The target is a surface-adhesin protein E-like domain-containing protein from Nitrospirota.

Target sequence: MHAEWVAVEKNNELAGIMTVYVDPDTIRRKGNLVTMWQLIDFMTMQGGRSPSRFSSTKIQKEFDCAEERLRLLAFTNFWGNMGTGEPSGAYVEGGNWVAVEPDSINQALWEVACNKQ

Starting antibody Fv, numbered sequentially along each chain (H: heavy, L: light; target residues carry no prefix): VH: DVQLQESGPSLVKPSQTLSLTCSVTGDSIRLGRWSWIRKFPGNRLEYMGYVMFLEFTKYNPSLKSRISITRDTSKNQYYLDLNSVTTEDTATYYCANNFDDYWGQGTLVTVSA VL: DIVLTQSPATLSVTPGNSVSLSCRASQSIGTYLHWYQQKSHESPRLLIKAASESISGIPSRFSGSGSGTDFTLSINSVETEDFGMYFCQQESFLYLTFGGGTKLEIK

All structures and outcomes here come from a structural model and have not been measured.

The first mutant changes H:aspartate 101 to glutamine and L:tyrosine 95 to phenylalanine, and is predicted to bind worse. It has no reliable pose, and the starting design stays. H:Asp101 only grazed Arg49 and L:Tyr95 had no steady contact, so the contacts do not explain the loss.

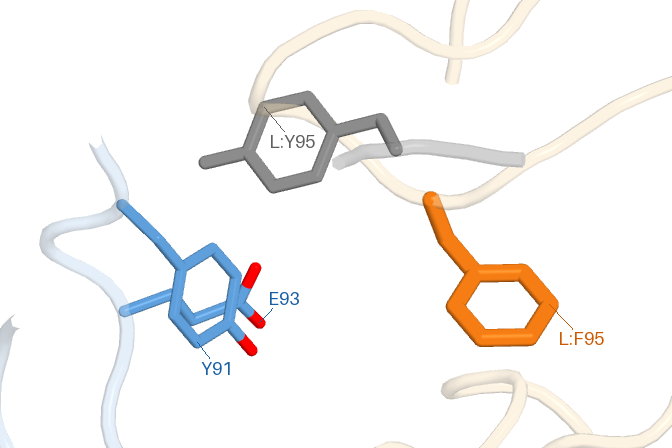
L:tyrosine 95 to phenylalanine, overlaid on the earlier pose near Tyr91 and Glu93, with the old side chain gray, the new one orange and target residues blue. In every panel, a dashed line is a polar contact in that particular model; the text follows the consensus of the predictions, so the two can differ.

Changing H:phenylalanine 56 to isoleucine is predicted to be beneficial and is kept. In CDR-H2, the ring lay against Leu72, whereas isoleucine reaches Ile59 and Phe75. A compact, branched side chain probably fits these hydrophobic strand residues better. H:Lys64 also gains a hydrogen bond to the Gly94 backbone, while H:Leu31 leaves Met18.

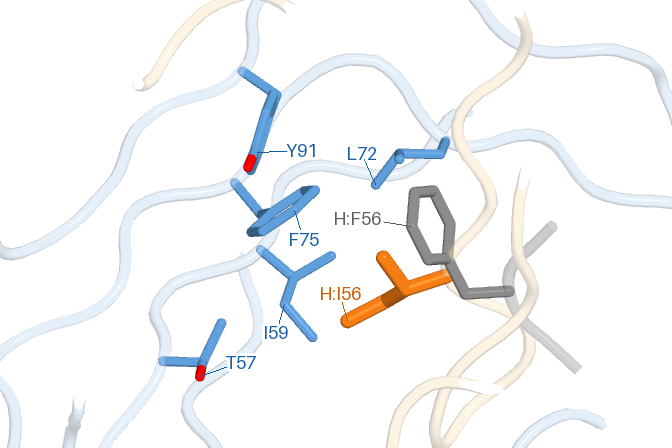
H:phenylalanine 56 to isoleucine, with Ile59, Leu72 and Phe75.

With H:tyrosine 50 to arginine and H:glutamate 55 to proline, predicted binding is far worse. The model cannot place the antibody confidently, and both edits are dropped. Removing the like charge near Glu101 might seem helpful, but proline constrains the loop, and arginine introduces a charge where tyrosine brushed Phe75. Either could be responsible.

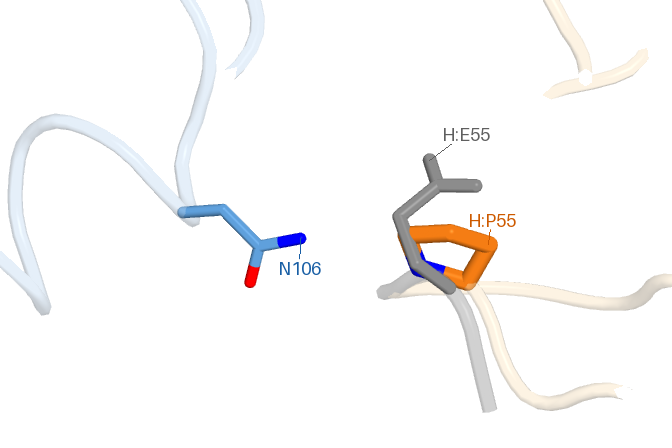
H:glutamate 55 to proline, with Asn106.

The pair L:tyrosine 32 to arginine and L:tyrosine 95 to phenylalanine is predicted to be neutral and is not kept. Arginine rests on Pro51 as tyrosine did, so this CDR-L1 contact apparently needs no ring. L:Phe95 makes no steady contact, and its tolerance here hints that the first mutant suffered from losing H:Asp101.

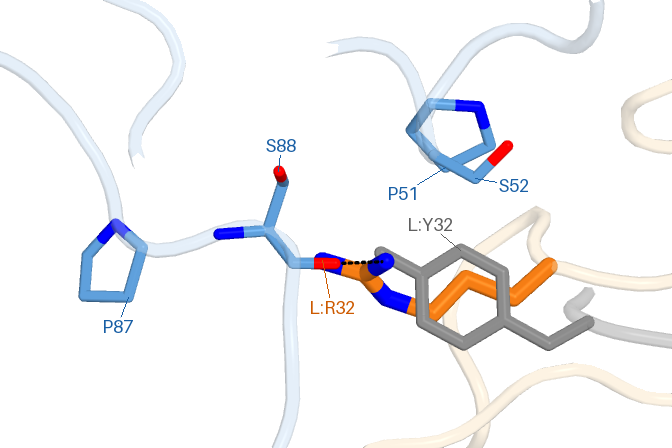
L:tyrosine 32 to arginine, with Pro51 and Ser52.

On its own, L:glutamate 91 to histidine is predicted to be strongly deleterious and is discarded. This CDR-L3 glutamate hydrogen-bonds to Ser50, and with histidine no dependable pose emerges. A flexible carboxylate likely meets the serine hydroxyl in a way the ring cannot.

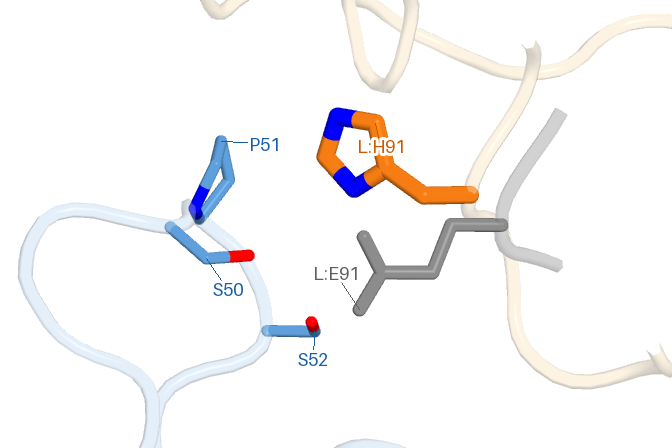
L:glutamate 91 to histidine, with Ser50, Pro51 and Ser52.

Changing H:lysine 58 to tyrosine leaves predicted binding about the same, so lysine stays. Its salt bridge to Glu93 and packing against Tyr91 disappear, and tyrosine finds no steady partner. The bridge seems dispensable, although a new one between H:Arg30 and Glu13 may compensate.

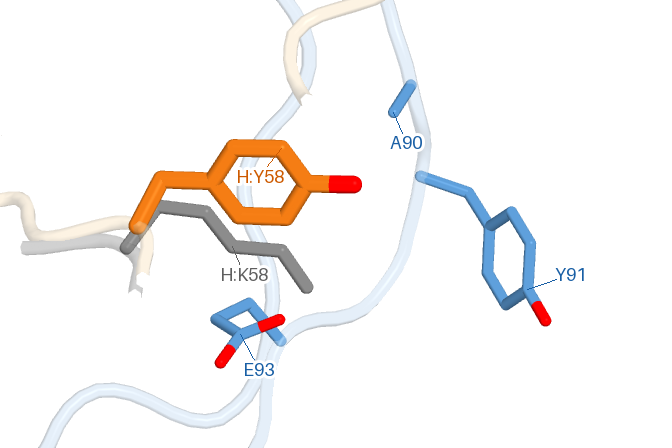
H:lysine 58 to tyrosine, with Tyr91 and Glu93.

A mutant combining H:phenylalanine 53 to proline and L:tyrosine 95 to arginine is predicted to bind better and becomes the best design so far. The phenylalanine contacted Ile40, Phe42 and Phe54; proline touches Met18 instead, and neighboring H:Met52 takes over Phe54. Proline may steady CDR-H2, but the edits cannot be separated, even though L:Arg95 has no steady contact here.

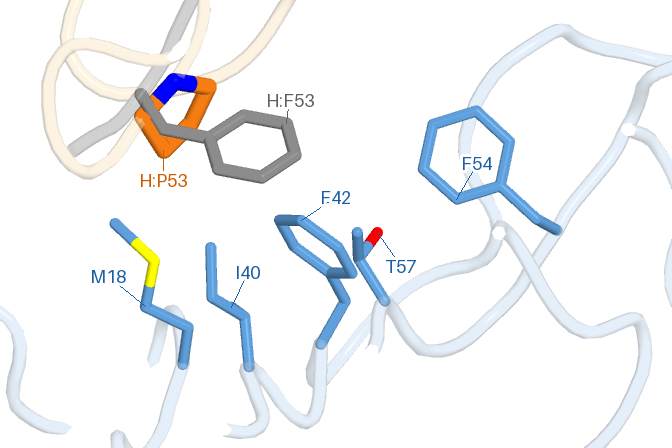
H:phenylalanine 53 to proline, with Met18, Ile40, Phe42 and Phe54.

Trimming H:threonine 57 to alanine is predicted to be neutral and is not adopted. Threonine only skimmed Leu72 and Glu93, and alanine still skims Leu72, so there was probably little to lose.

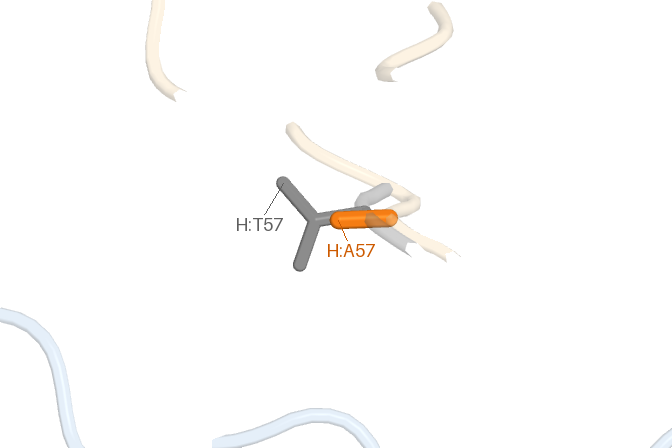
H:threonine 57 to alanine, with no target residue close enough to draw.

Together, H:tyrosine 50 to lysine and H:leucine 54 to glutamate are predicted to bind far worse. This mutant has no reliable pose and is dropped. H:Leu54 sat among Val20, Ile40, Ile105 and Leu109, its backbone hydrogen-bonded to Lys61. Burying a carboxylate in that hydrophobic pocket should be costly, though the lysine near Phe75 may also hurt.

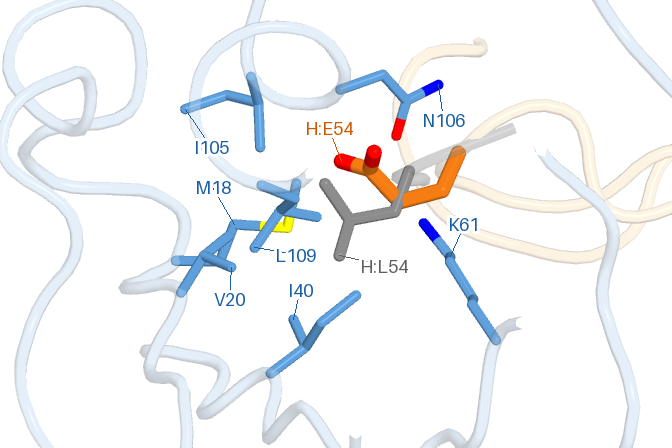
H:leucine 54 to glutamate, with Val20, Ile40, Lys61, Ile105 and Leu109.

Shortening H:leucine 54 to valine and H:isoleucine 56 to glycine is also predicted to be strongly deleterious. The placement becomes uncertain, and neither edit is kept. Valine presumably underfills the pocket, while glycine leaves no side chain for Ile59 and Phe75.

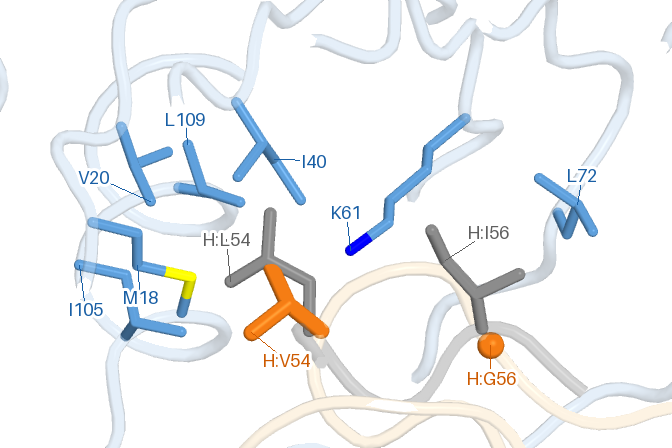
H:leucine 54 to valine and H:isoleucine 56 to glycine, with Val20, Ile40, Leu72 and Ile105.

The mutant with H:isoleucine 56 to threonine and H:phenylalanine 99 to methionine is predicted to bind worse and is set aside. Threonine keeps Phe75 but trades Ile59 for Leu72. In CDR-H3, methionine keeps Gly47 but loses Phe54. Both edits give up a hydrophobic partner, and either could account for the decline.

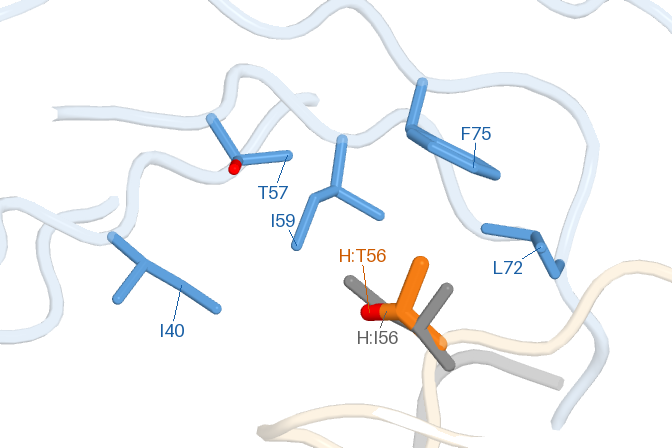
H:isoleucine 56 to threonine, with Ile59, Leu72 and Phe75.

Returning H:isoleucine 56 to phenylalanine alongside L:glutamate 53 to methionine makes predicted binding far worse, with no trustworthy pose. Both are dropped. The reversal undoes an earlier gain, and the glutamate, though barely in contact with Arg49, may have offered a favorable charge. The contacts do not explain so large a loss.

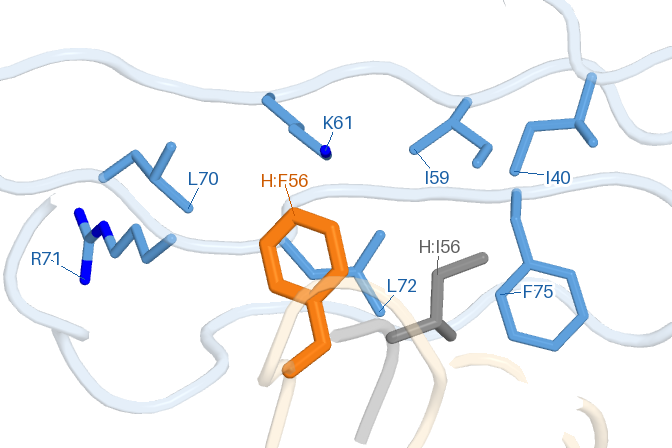
H:isoleucine 56 to phenylalanine, with Ile59, Leu72 and Phe75.

Changing H:leucine 54 to threonine and H:tyrosine 59 to histidine is predicted to be strongly deleterious, and the mutant is discarded. Threonine adds a hydrogen bond to Lys61 but keeps only Ile40 of the pocket's hydrophobic residues. Position H:59 is peripheral before and after, so lost packing is the likelier cause. L:Glu91 also loses a hydrogen bond to Ser52.

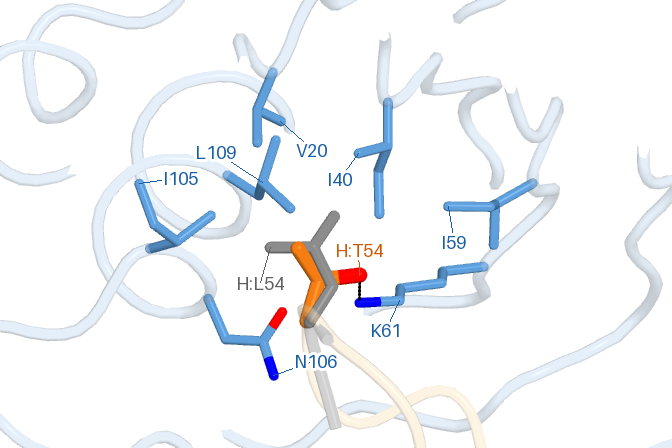
H:leucine 54 to threonine, with Val20, Ile40, Lys61, Ile105 and Leu109.

With H:phenylalanine 99 to tryptophan and L:glycine 30 to serine, the antibody is predicted to bind better, and both edits carry forward. Tryptophan retains Gly47 and Phe54, perhaps covering them more fully, and H:Leu54 gains Ile59. Position L:30 has no steady contact either way, which points to the tryptophan without proving it. The L:Glu91 bond to Ser52 is lost here too, so it appears expendable.

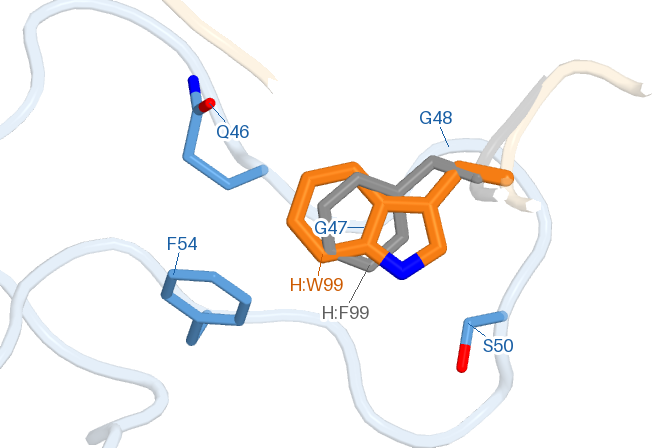
H:phenylalanine 99 to tryptophan, with Gly47, Ser50 and Phe54.

Pairing H:leucine 54 to phenylalanine with L:phenylalanine 93 to leucine is predicted to bind far worse, and the pair is rejected. The new ring stays in the pocket, gaining Met18 and losing Ile59, while H:Arg30 loses its hydrogen bond to the Glu13 backbone. Position L:93 hardly meets the target in either form. The ring may fit awkwardly, but the contact changes are modest for such a drop.

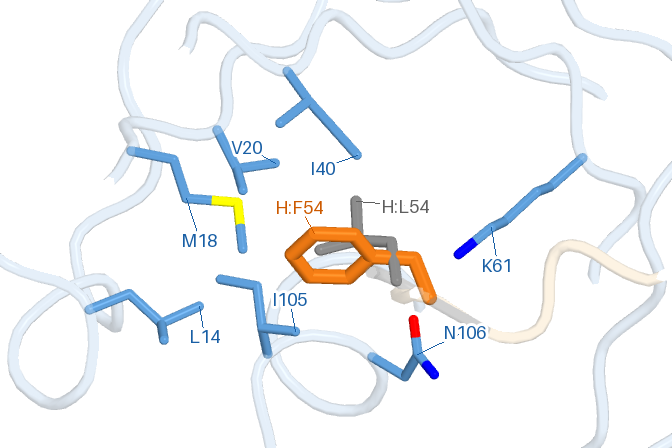
H:leucine 54 to phenylalanine, with Met18, Val20, Ile40 and Ile105.

The combination of H:lysine 58 to valine and L:leucine 94 to histidine is predicted to be beneficial and becomes the best design so far. Valine exchanges the Glu93 salt bridge for packing against Phe75 and Tyr91. Histidine keeps leucine's contacts with those rings and adds a hydrogen bond to the Gly89 backbone. H:Lys64 also engages Gly94, Gly95 and Asn96. Both edits plausibly help cover the aromatic patch.

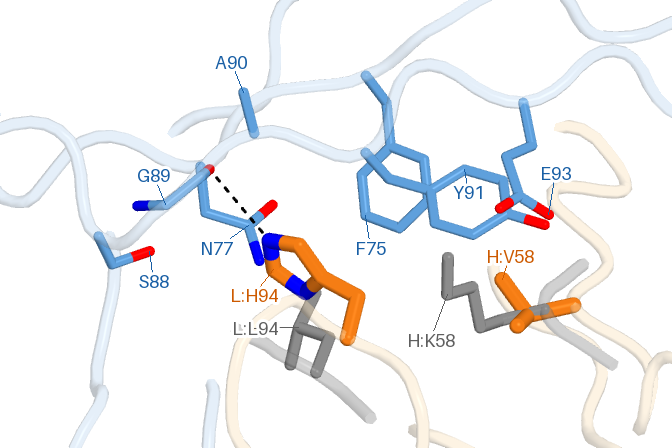
L:leucine 94 to histidine and H:lysine 58 to valine, with Phe75, Gly89, Tyr91 and Glu93.

Changing H:leucine 54 to phenylalanine while returning L:histidine 94 to leucine is predicted to bind worse, so neither is kept. Phenylalanine touches more of the pocket's surroundings, including Gln38, but H:Pro53 loses Met18 and Phe42, as though the ring displaces the loop. L:Leu94 still contacts Phe75 and Tyr91 but cannot make the hydrogen bond to Gly89. Either edit could be the cause.

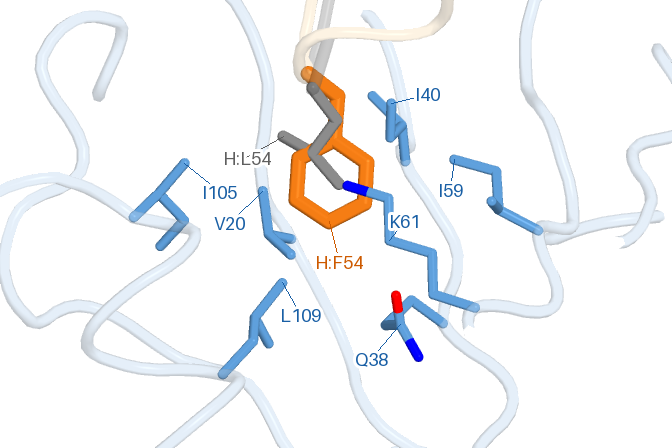
H:leucine 54 to phenylalanine, with Val20, Gln38, Ile40, Ile59 and Ile105.

The best design overall is the mutant that introduced H:Val58 and L:His94, and it also carries H:Pro53, H:Ile56, H:Trp99, L:Ser30 and L:Arg95. It is predicted to bind far better than the start, with a confidently modelled interface.

Final design: VH: DVQLQESGPSLVKPSQTLSLTCSVTGDSIRLGRWSWIRKFPGNRLEYMGYVMPLEITVYNPSLKSRISITRDTSKNQYYLDLNSVTTEDTATYYCANNWDDYWGQGTLVTVSA VL: DIVLTQSPATLSVTPGNSVSLSCRASQSISTYLHWYQQKSHESPRLLIKAASESISGIPSRFSGSGSGTDFTLSINSVETEDFGMYFCQQESFHRLTFGGGTKLEIK

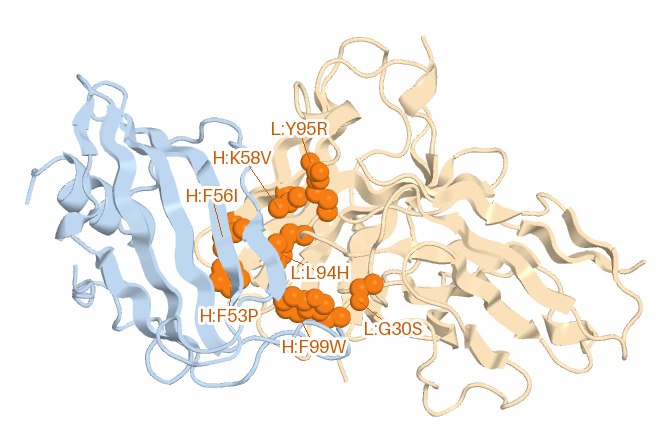
The final complex, with the target pale blue, the antibody pale orange and side chains that differ from the start as orange spheres.

The predictions favor a hydrophobic CDR-H2 against the target's strands. Leucine at H:54 fills the pocket of Val20, Ile40, Ile59, Ile105 and Leu109, with its backbone bonded to Lys61. Beside it, they favor proline at H:53 against Met18 and Phe42, and isoleucine at H:56 against Ile59 and Phe75. Compact H:Val58 and hydrogen-bonding L:His94 share Phe75 and Tyr91, while L:Arg95 pairs with Glu93.

Along the loop from Gly47 to Phe54, the predictions favor a large aromatic residue at H:99, glutamate at L:91 for Ser50, and a side chain at L:32 that can lie against Pro51. They disfavor histidine at L:91 and phenylalanine at H:56. Smaller, polar, charged or aromatic replacements at H:54, and positive charges at H:50, also look worth avoiding, although each was tried only alongside another edit.